Nanobody substitutions against a Pasteurellaceae ANR family transcriptional regulator

The target, an ANR family transcriptional regulator: MSFNLHRSKKMNTKQELGIFNRYKHYAEKAARIERAGNYPEAVKLWETAMLNANDKQKKQYEWAKARADFCRRMILKPFRGE

The starting nanobody: QVQLQESGGGLVQAGGSLRLSCAASGRTFIILPMGWYRQAPGKEREFVATIFSSGVTKYADSVKGRFTISRDNAKNTVYLQMNSLKPEDTAVYYCAAIDKNRYSIFTRASGIDYWGQGTQVTVSS

Predicted structure:
Amino acid sequence: MSFNLHRSKKMNTKQELGIFNRYKHYAEKAARIERAGNYPEAVKLWETAMLNANDKQKKQYEWAKARADFCRRMILKPFRGE
Amino acid sequence: QVQLQESGGGLVQAGGSLRLSCAASGRTFIILPMGWYRQAPGKEREFVATIFSSGVTKYADSVKGRFTISRDNAKNTVYLQMNSLKPEDTAVYYCAAIDKNRYSIFTRASGIDYWGQGTQVTVSS
């Protein structure tokens, strides 16, 4: 009954202000899944990162778009020529 | 270039359903983010929903749970299923797509590269 301390409004506000970066969360997942060669799932994660980019993250948005485009090409024509 | 053609608008009673379609033609860039905006009389054009090539989606809060966006990449077509319609959903609905490599958030009208001509949806009480 004493966990109110961890639910304070101040904690939620600080997370909204910048501790949790939704773009970075999804982009880091996307990069890991891309390195593992799971290009369909990587496209989903890169596009989710794009949807979570805010106005101050223009370059990050463009990067995620480029990676999603790369992953889509890998789905259609695998790098190693099947 | 990409051309967008909407269909499926009309008049419906509150609580009813409509399904909008948007066929894209020209360049077959099925990877484009596509979606829907709407504009009610006297208001600014506002974001409704978007879908990316992988199927990931985003909705305006005012339509979540009532509207579903989907796409058929083989047909270059995006659909908006609108259920539980309310009079405040009355608007011209525009199909939208983006085609640029630069930053362009689909939820902002100024970032949209292609617009359809619009289809009227009227919801009567």
């Amino acid at each position: 009954m004493s966990f109110n301390l961890h639910r304070s409004k101040k904690m939620n506000t600080k997370q909204e202000l910048g501790i949790f970066n939704r773009y970075k969360h999804y982009a880091e997942k996307a990069a890991r899944i891309e390195r593992a060669g799971n290009y369909p799932e990587a496209v989903k994660l890169w596009e989710t990162a794009m949807l979570n980019a805010n106005d101050k993250q223009k370059k990050q948005y463009e990067w995620a778009k480029a990676r999603a485009d790369f992953c889509r090409r890998m789905i259609l024509k695998p790098f190693r020529g099947e | 270039q990409v051309q967008l053609q909407e269909s499926g608008g009309g008049l419906v009673q509150a609580g009813g359903s409509l399904r909008l379609s948007c066929a894209a033609s020209g360049r077959t860039f099925i990877i484009l983010p596509m979606g829907w905006y709407r504009q009610a009389p006297g208001k600014e054009r506002e974001f409704v929903a978007t879908i990316f090539s992988s199927g990931v989606t985003k909705y305006a809060d005012s339509v979540k749970g009532r509207f579903t966006i989907s796409r058929d990449n083989a047909k270059n077509t995006v659909y908006l299923q609108m259920n539980s319609l309310k009079p405040e959903d009355t608007a011209v609905y525009y199909c939208a797509a983006i085609d640029k490599n630069r930053y362009s958030i689909f939820t902002r009208a100024s970032g949209i590269d292609y617009w359809g001509q619009g289809t009227q949806v009227t919801v009567s009480s």

The site is mostly helical. The binder's CDR2 loop covers target Val43, Lys44, Glu47, Met50 and Leu51, CDR1 reaches target Arg72, and CDR3 meets target Asp55, Lys58, Tyr61 and Glu62. Numbering is sequential along each chain and follows no antibody scheme.

Every structure and binding outcome here comes from computation, with no experimental measurement. Each candidate carries substitutions in the binder and is compared with the template, the best design so far.

1. What does p.Lys100Trp do in CDR3? It is predicted to destabilize the complex greatly, so the template stays. Binder Lys100 only grazes target Lys65, yet with tryptophan the nanobody cannot be placed reliably. So faint a contact does not explain the loss, though the large ring may disturb the loop.

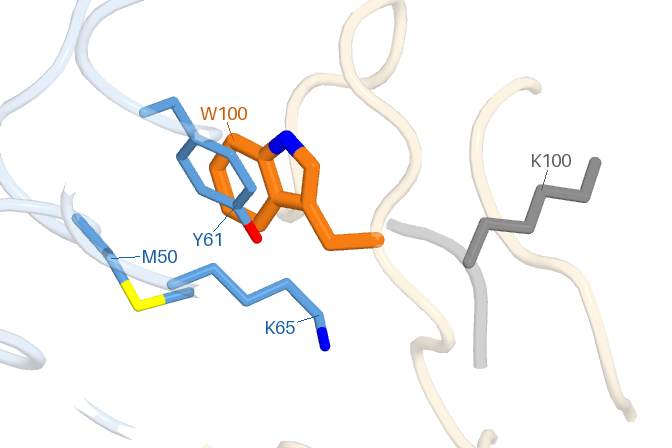
Close-up of p.Lys100Trp overlaid on the template's pose, with the old side chain gray, the new one orange, and target Met50, Tyr61 and Lys65 blue. Each close-up shows one of several predicted models, with close polar atoms joined by dashes; only those that persist from model to model count as bonds in the text.

2. How do p.Ile31Met in CDR1 and p.Tyr103Glu in CDR3 fare together? Predicted binding is weaker, and neither is kept. Binder Ile31 rests against target Arg72, and binder Tyr103 against target Lys58, Tyr61 and Glu62, while the candidate's placement is uncertain. Trading a ring for an acid near Glu62 could be costly, but the two effects cannot be separated.

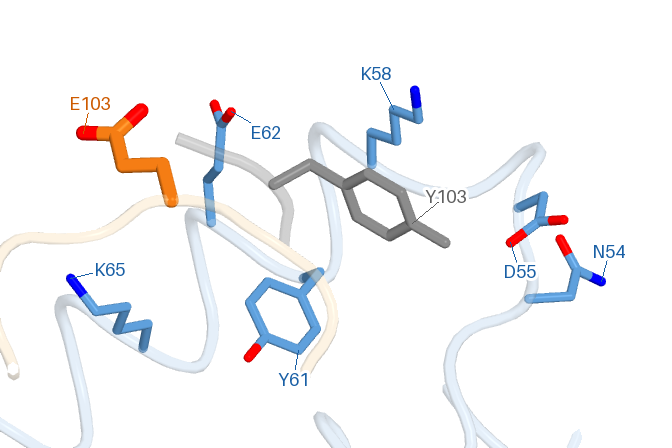
The p.Tyr103Glu substitution with target Asn54, Asp55, Lys58, Tyr61, Glu62 and Lys65.

3. What follows from p.Phe52Met in CDR2? It is predicted to stabilize the complex and enters the template. Both side chains lie against target Glu47, Met50 and Leu51, so the partners alone do not explain the gain. Flexible methionine may fit this largely hydrophobic patch better than a rigid ring.

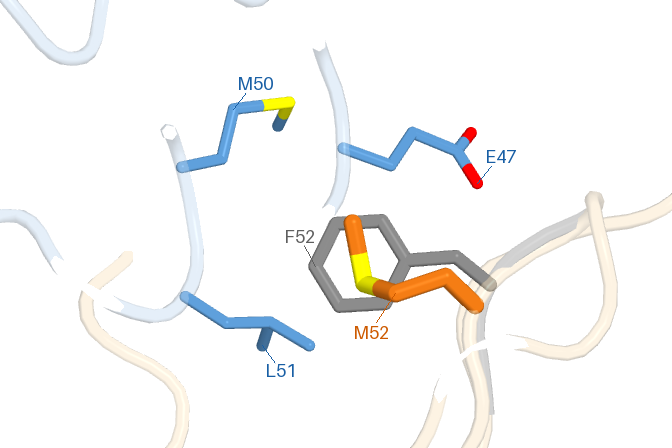
The p.Phe52Met substitution with target Glu47, Met50 and Leu51.

4. How does p.Arg108Ser in CDR3 compare? Predicted binding is essentially unchanged, and the template keeps arginine. Binder Arg108 forms a salt bridge with target Asp55, whereas serine makes no lasting contact. The bridge seems to add little, perhaps because water solvates the separated charges about as well.

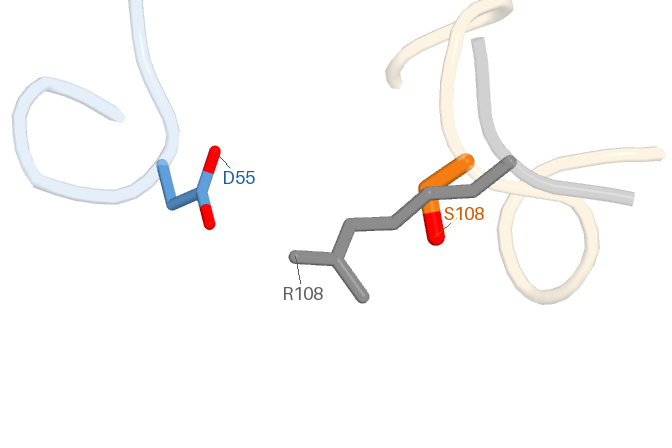
The p.Arg108Ser substitution with target Asp55.

5. What happens with p.Ser53Leu in CDR2? Predicted binding is much weaker, and serine stays. Binder Ser53 hydrogen-bonds to target Glu47 and Arg72, with a backbone bond to Glu47 as well. Leucine lacks the hydroxyl and may offer nothing in compensation, though the candidate has no dependable bound model to show this.

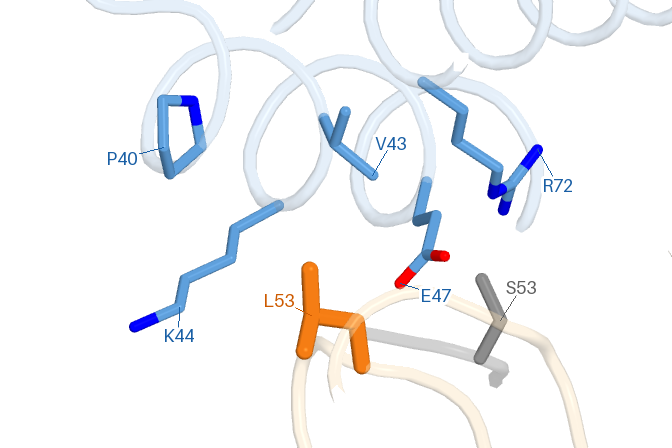
The p.Ser53Leu substitution with target Pro40, Val43, Lys44, Glu47 and Arg72.

6. What happens with p.Ser53Trp at the same position? Predicted binding is much stronger, and this candidate becomes the template. Tryptophan gives up serine's side-chain hydrogen bonds, keeps the backbone bond to target Glu47, and lies against target Val43, Arg72, Ile75 and Leu76. Given the leucine result, hydrophobicity alone seems insufficient. The broad, flat indole probably repays the lost bonds by reaching the nonpolar residues while resting along the arginine.

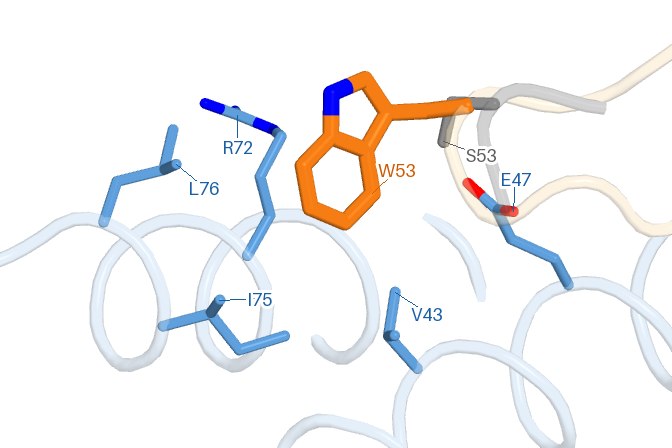
The p.Ser53Trp substitution with target Val43, Glu47, Arg72, Ile75 and Leu76.

7. What comes of pairing p.Met52Asn in CDR2 with p.Arg102Tyr in CDR3? The pair is predicted to destabilize the complex severely and is dropped. Binder Met52 covers target Glu47, Met50 and Leu51, while binder Arg102 only brushes target Tyr61 and Glu62. The candidate finds no convincing position. Polar asparagine on a hydrophobic patch is a plausible cause, but this pair cannot isolate it.

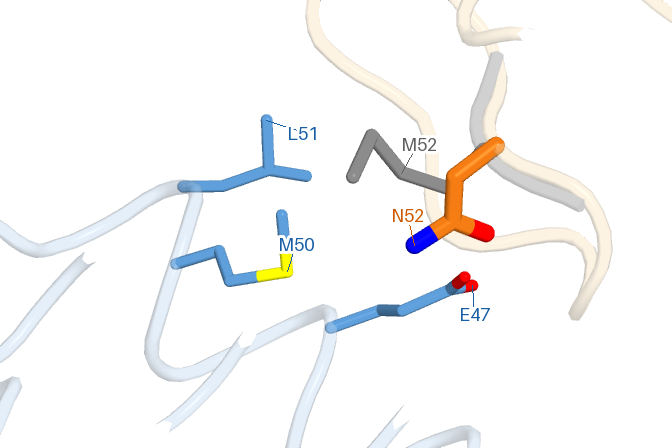
The p.Met52Asn substitution overlaid on the template's pose, with target Glu47, Met50 and Leu51.

8. How do p.Tyr103Pro and p.Ser104Pro fare together in CDR3? They are predicted to stabilize the complex, and both are carried forward. In the template, binder Tyr103 contacts target Asn54, Asp55, Lys58 and Tyr61, hydrogen-bonding to the Asp55 backbone and, through its own backbone, to target Glu62. Binder Ser104 just grazes Tyr61. Afterwards those bonds are gone, binder Pro103 sits against target Ala53, Asn54, Lys58 and Tyr61, and binder Pro104 against Asn54 and Asp55. Binder Asn101 also gains target Tyr61 and Glu62, and binder Ile105 gains target Leu51, while binder Val56 leaves target Thr48. Proline restricts the backbone, so the pair may hold the loop in a complementary shape, though neither can be credited alone.

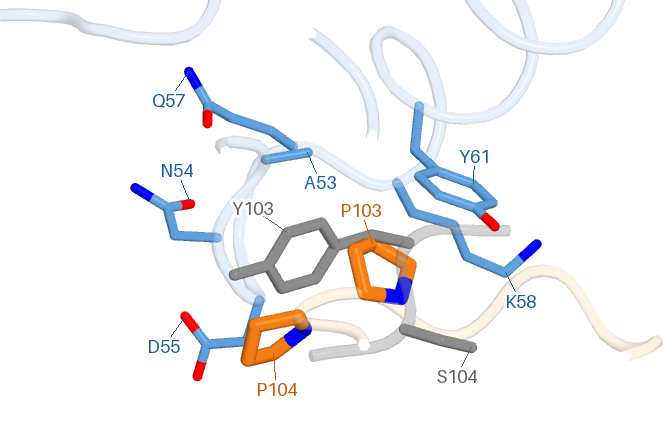
The p.Tyr103Pro and p.Ser104Pro substitutions, with the old binder overlaid on the new pose, beside target Ala53, Asn54, Asp55, Gln57, Lys58 and Tyr61.

9. What does the CDR2 reversion p.Met52Phe do now? Predicted binding weakens, so methionine remains. Either residue touches target Glu47, Met50 and Leu51. With phenylalanine, binder Lys58 gains Leu51, but binder Asn101, Pro104 and Ile105 lose target Tyr61, Asn54 and Leu51, respectively. The ring may therefore alter how CDR3 settles.

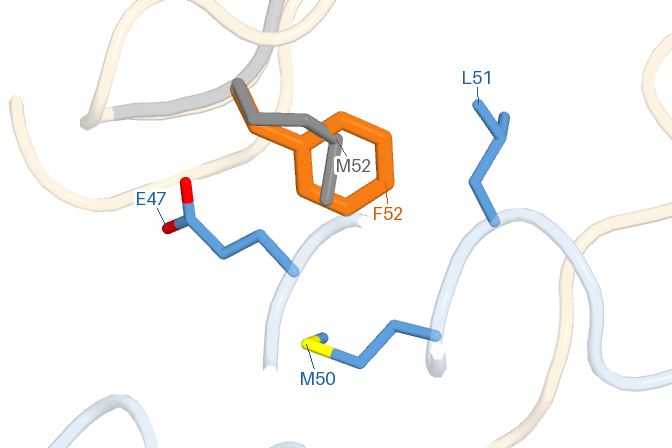
The p.Met52Phe substitution with target Glu47, Met50 and Leu51.

10. What results from p.Asp99Gly with p.Pro103Ser in CDR3? The combination is predicted to destabilize the complex and is set aside. Binder Asp99's backbone hydrogen bond to target Lys65 disappears with glycine. Where binder Pro103 meets target Ala53, Asn54, Lys58 and Tyr61, serine merely skims Tyr61. Binder Asn101 and Ile105 also lose packing, although binder Val56, Pro104 and Phe106 gain some. Both substitutions add flexibility, and either could loosen the loop.

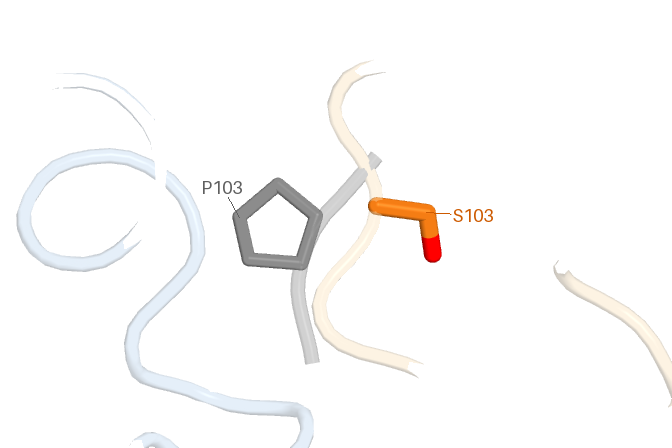
The p.Pro103Ser substitution, with the old binder overlaid on the new pose and no target residue near enough to draw.

11. How does p.Asn101Phe in CDR3 compare? Predicted binding is weaker, and the template stands. Binder Asn101 lies against target Tyr61 and Glu62 and hydrogen-bonds to target Lys65. Phenylalanine touches target Lys58 and Tyr61 but cannot make that bond. Binder Pro103 loses those same two partners and binder Pro104 loses target Asp55, suggesting that the ring displaces its neighbours.

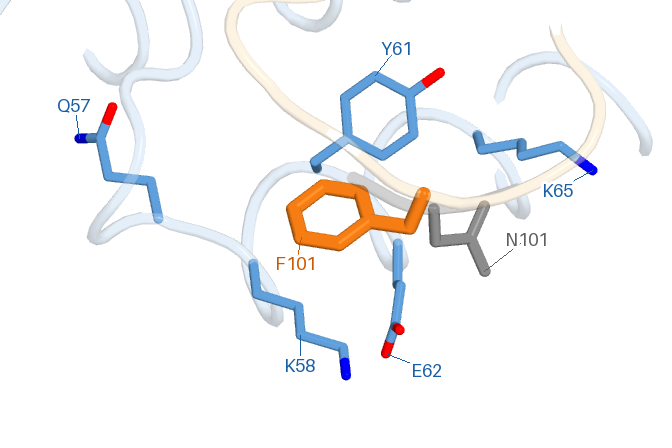
The p.Asn101Phe substitution with target Gln57, Lys58, Tyr61, Glu62 and Lys65.

12. What do p.Trp53Arg in CDR2 and p.Pro104Asn in CDR3 do together? Predicted binding is far weaker, and both are discarded. Binder Trp53 contacts target Val43, Arg72 and Ile75, with a backbone bond to target Glu47. Arginine retains only Arg72, bringing two positive charges together. Binder Pro104's packing against target Asn54 and Asp55 gives way to faint contacts with target Ala53, Asp55 and Tyr61, and neighbouring contacts rearrange. Repulsion and lost packing probably contribute, but each substitution's share is unknown.

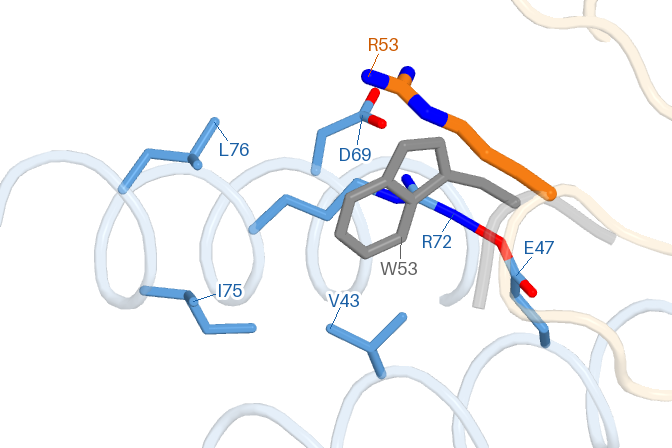
The p.Trp53Arg substitution with target Val43, Glu47, Asp69, Arg72, Ile75 and Leu76.

13. What does p.Met52Asn in CDR2 do alone? It is predicted to destabilize the complex greatly, so methionine stays. Binder Met52 covers target Glu47, Met50 and Leu51, whereas asparagine yields no trustworthy bound arrangement. This substitution suffices for a large loss on this template, probably because a short, polar amide covers the hydrophobic patch poorly.

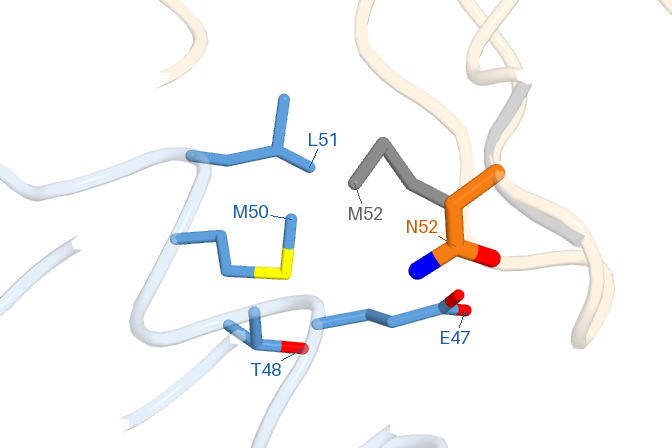
The p.Met52Asn substitution overlaid on the template's pose, with target Glu47, Thr48, Met50 and Leu51.

14. What follows from p.Lys100Ser in CDR3? Predicted binding is weaker, and lysine is retained. Binder Lys100 only brushes target Tyr61, and serine brushes target Tyr61 and Lys65. Despite new contacts elsewhere, binder Asn101 loses Tyr61 and binder Pro103 loses target Ala53 and Asn54. Since both larger and smaller replacements fare worse, lysine may support the loop's shape.

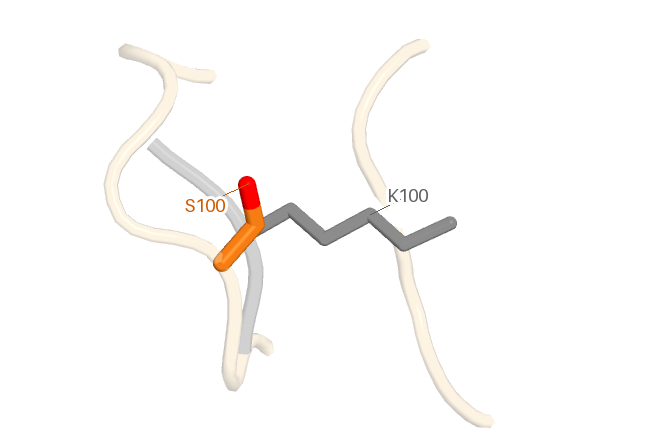
The p.Lys100Ser substitution, with no target residue near enough to draw.

15. How does p.Ser54Glu in CDR2 fare? It is predicted to destabilize the complex sharply and is not kept. Binder Ser54 nestles against target Val43 and Lys44 and hydrogen-bonds to target Glu47 through both backbone and side chain. The candidate's placement is unresolved, but glutamate removes the hydroxyl donor and would plausibly crowd and repel Glu47.

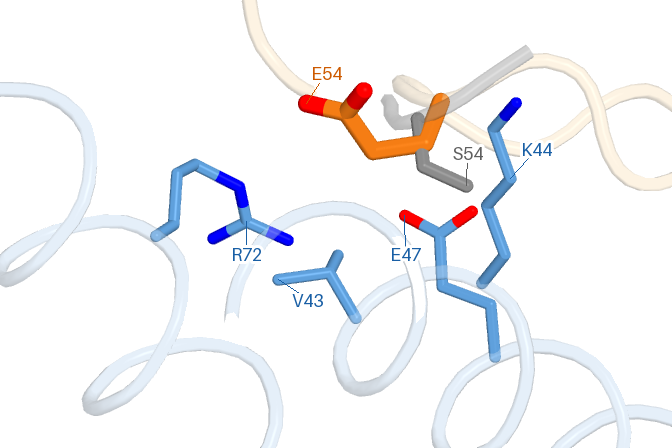
The p.Ser54Glu substitution with target Val43, Lys44, Glu47 and Arg72.

16. What does p.Arg102His do in CDR3? Predicted binding weakens, leaving the template unchanged. Binder Arg102 has no persistent target partner, and histidine only skims target Tyr61. Binder Asn101 loses Tyr61 and binder Pro103 loses target Ala53 and Asn54, while binder Lys58, Ile105 and Phe106 gain contacts. The cost appears indirect, perhaps a shift of the loop.

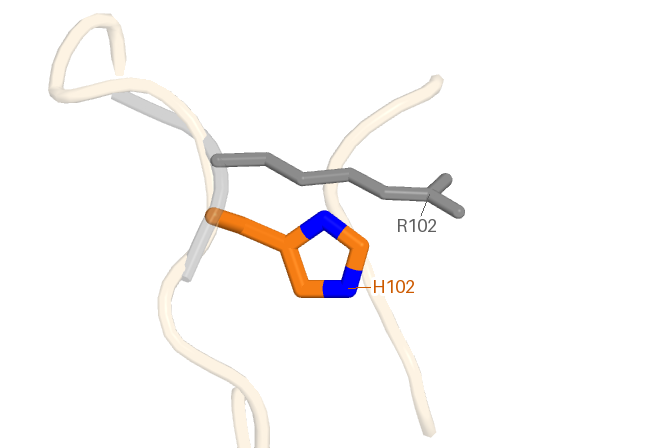
The p.Arg102His substitution, with no target residue near enough to draw.

The best design combines p.Phe52Met, p.Ser53Trp, p.Tyr103Pro and p.Ser104Pro. Its predicted binding is much stronger than the starting nanobody's, and its interface is modelled with confidence.

Its sequence: QVQLQESGGGLVQAGGSLRLSCAASGRTFIILPMGWYRQAPGKEREFVATIMWSGVTKYADSVKGRFTISRDNAKNTVYLQMNSLKPEDTAVYYCAAIDKNRPPIFTRASGIDYWGQGTQVTVSS

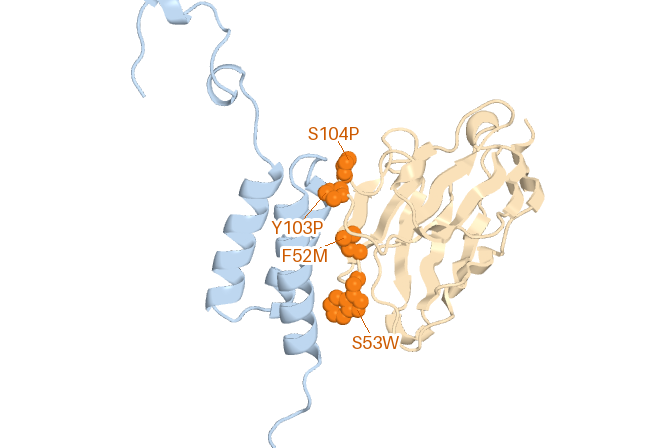
The whole final complex, with the target pale blue, the binder pale orange, and side chains that differ from the start as orange spheres.

In CDR2, the predictions favor flexible, nonpolar Met52 over target Met50 and Leu51, broad aromatic Trp53 against target Val43, Arg72 and Ile75, and small, hydrogen-bonding Ser54 at target Glu47. Binder Ile31 and Val56 flank them, touching target Arg72 and Lys44, respectively.

In CDR3, they favor the rigid Pro103 and Pro104 pair along target Ala53 to Asp55, Lys58 and Tyr61, with nonpolar binder Ile105 against target Leu51 and Tyr61. Polar binder Asn101 and the backbone of binder Asp99 hydrogen-bond to target Lys65, while binder Arg108's salt bridge appears dispensable.

The predictions argue against asparagine or phenylalanine at binder position 52, leucine at 53, glutamate at 54 and phenylalanine at 101. Arginine at 53 is also suspect, though tested only in a pair. They favor keeping binder Lys100 and Arg102, which seem to matter despite scarcely reaching the target.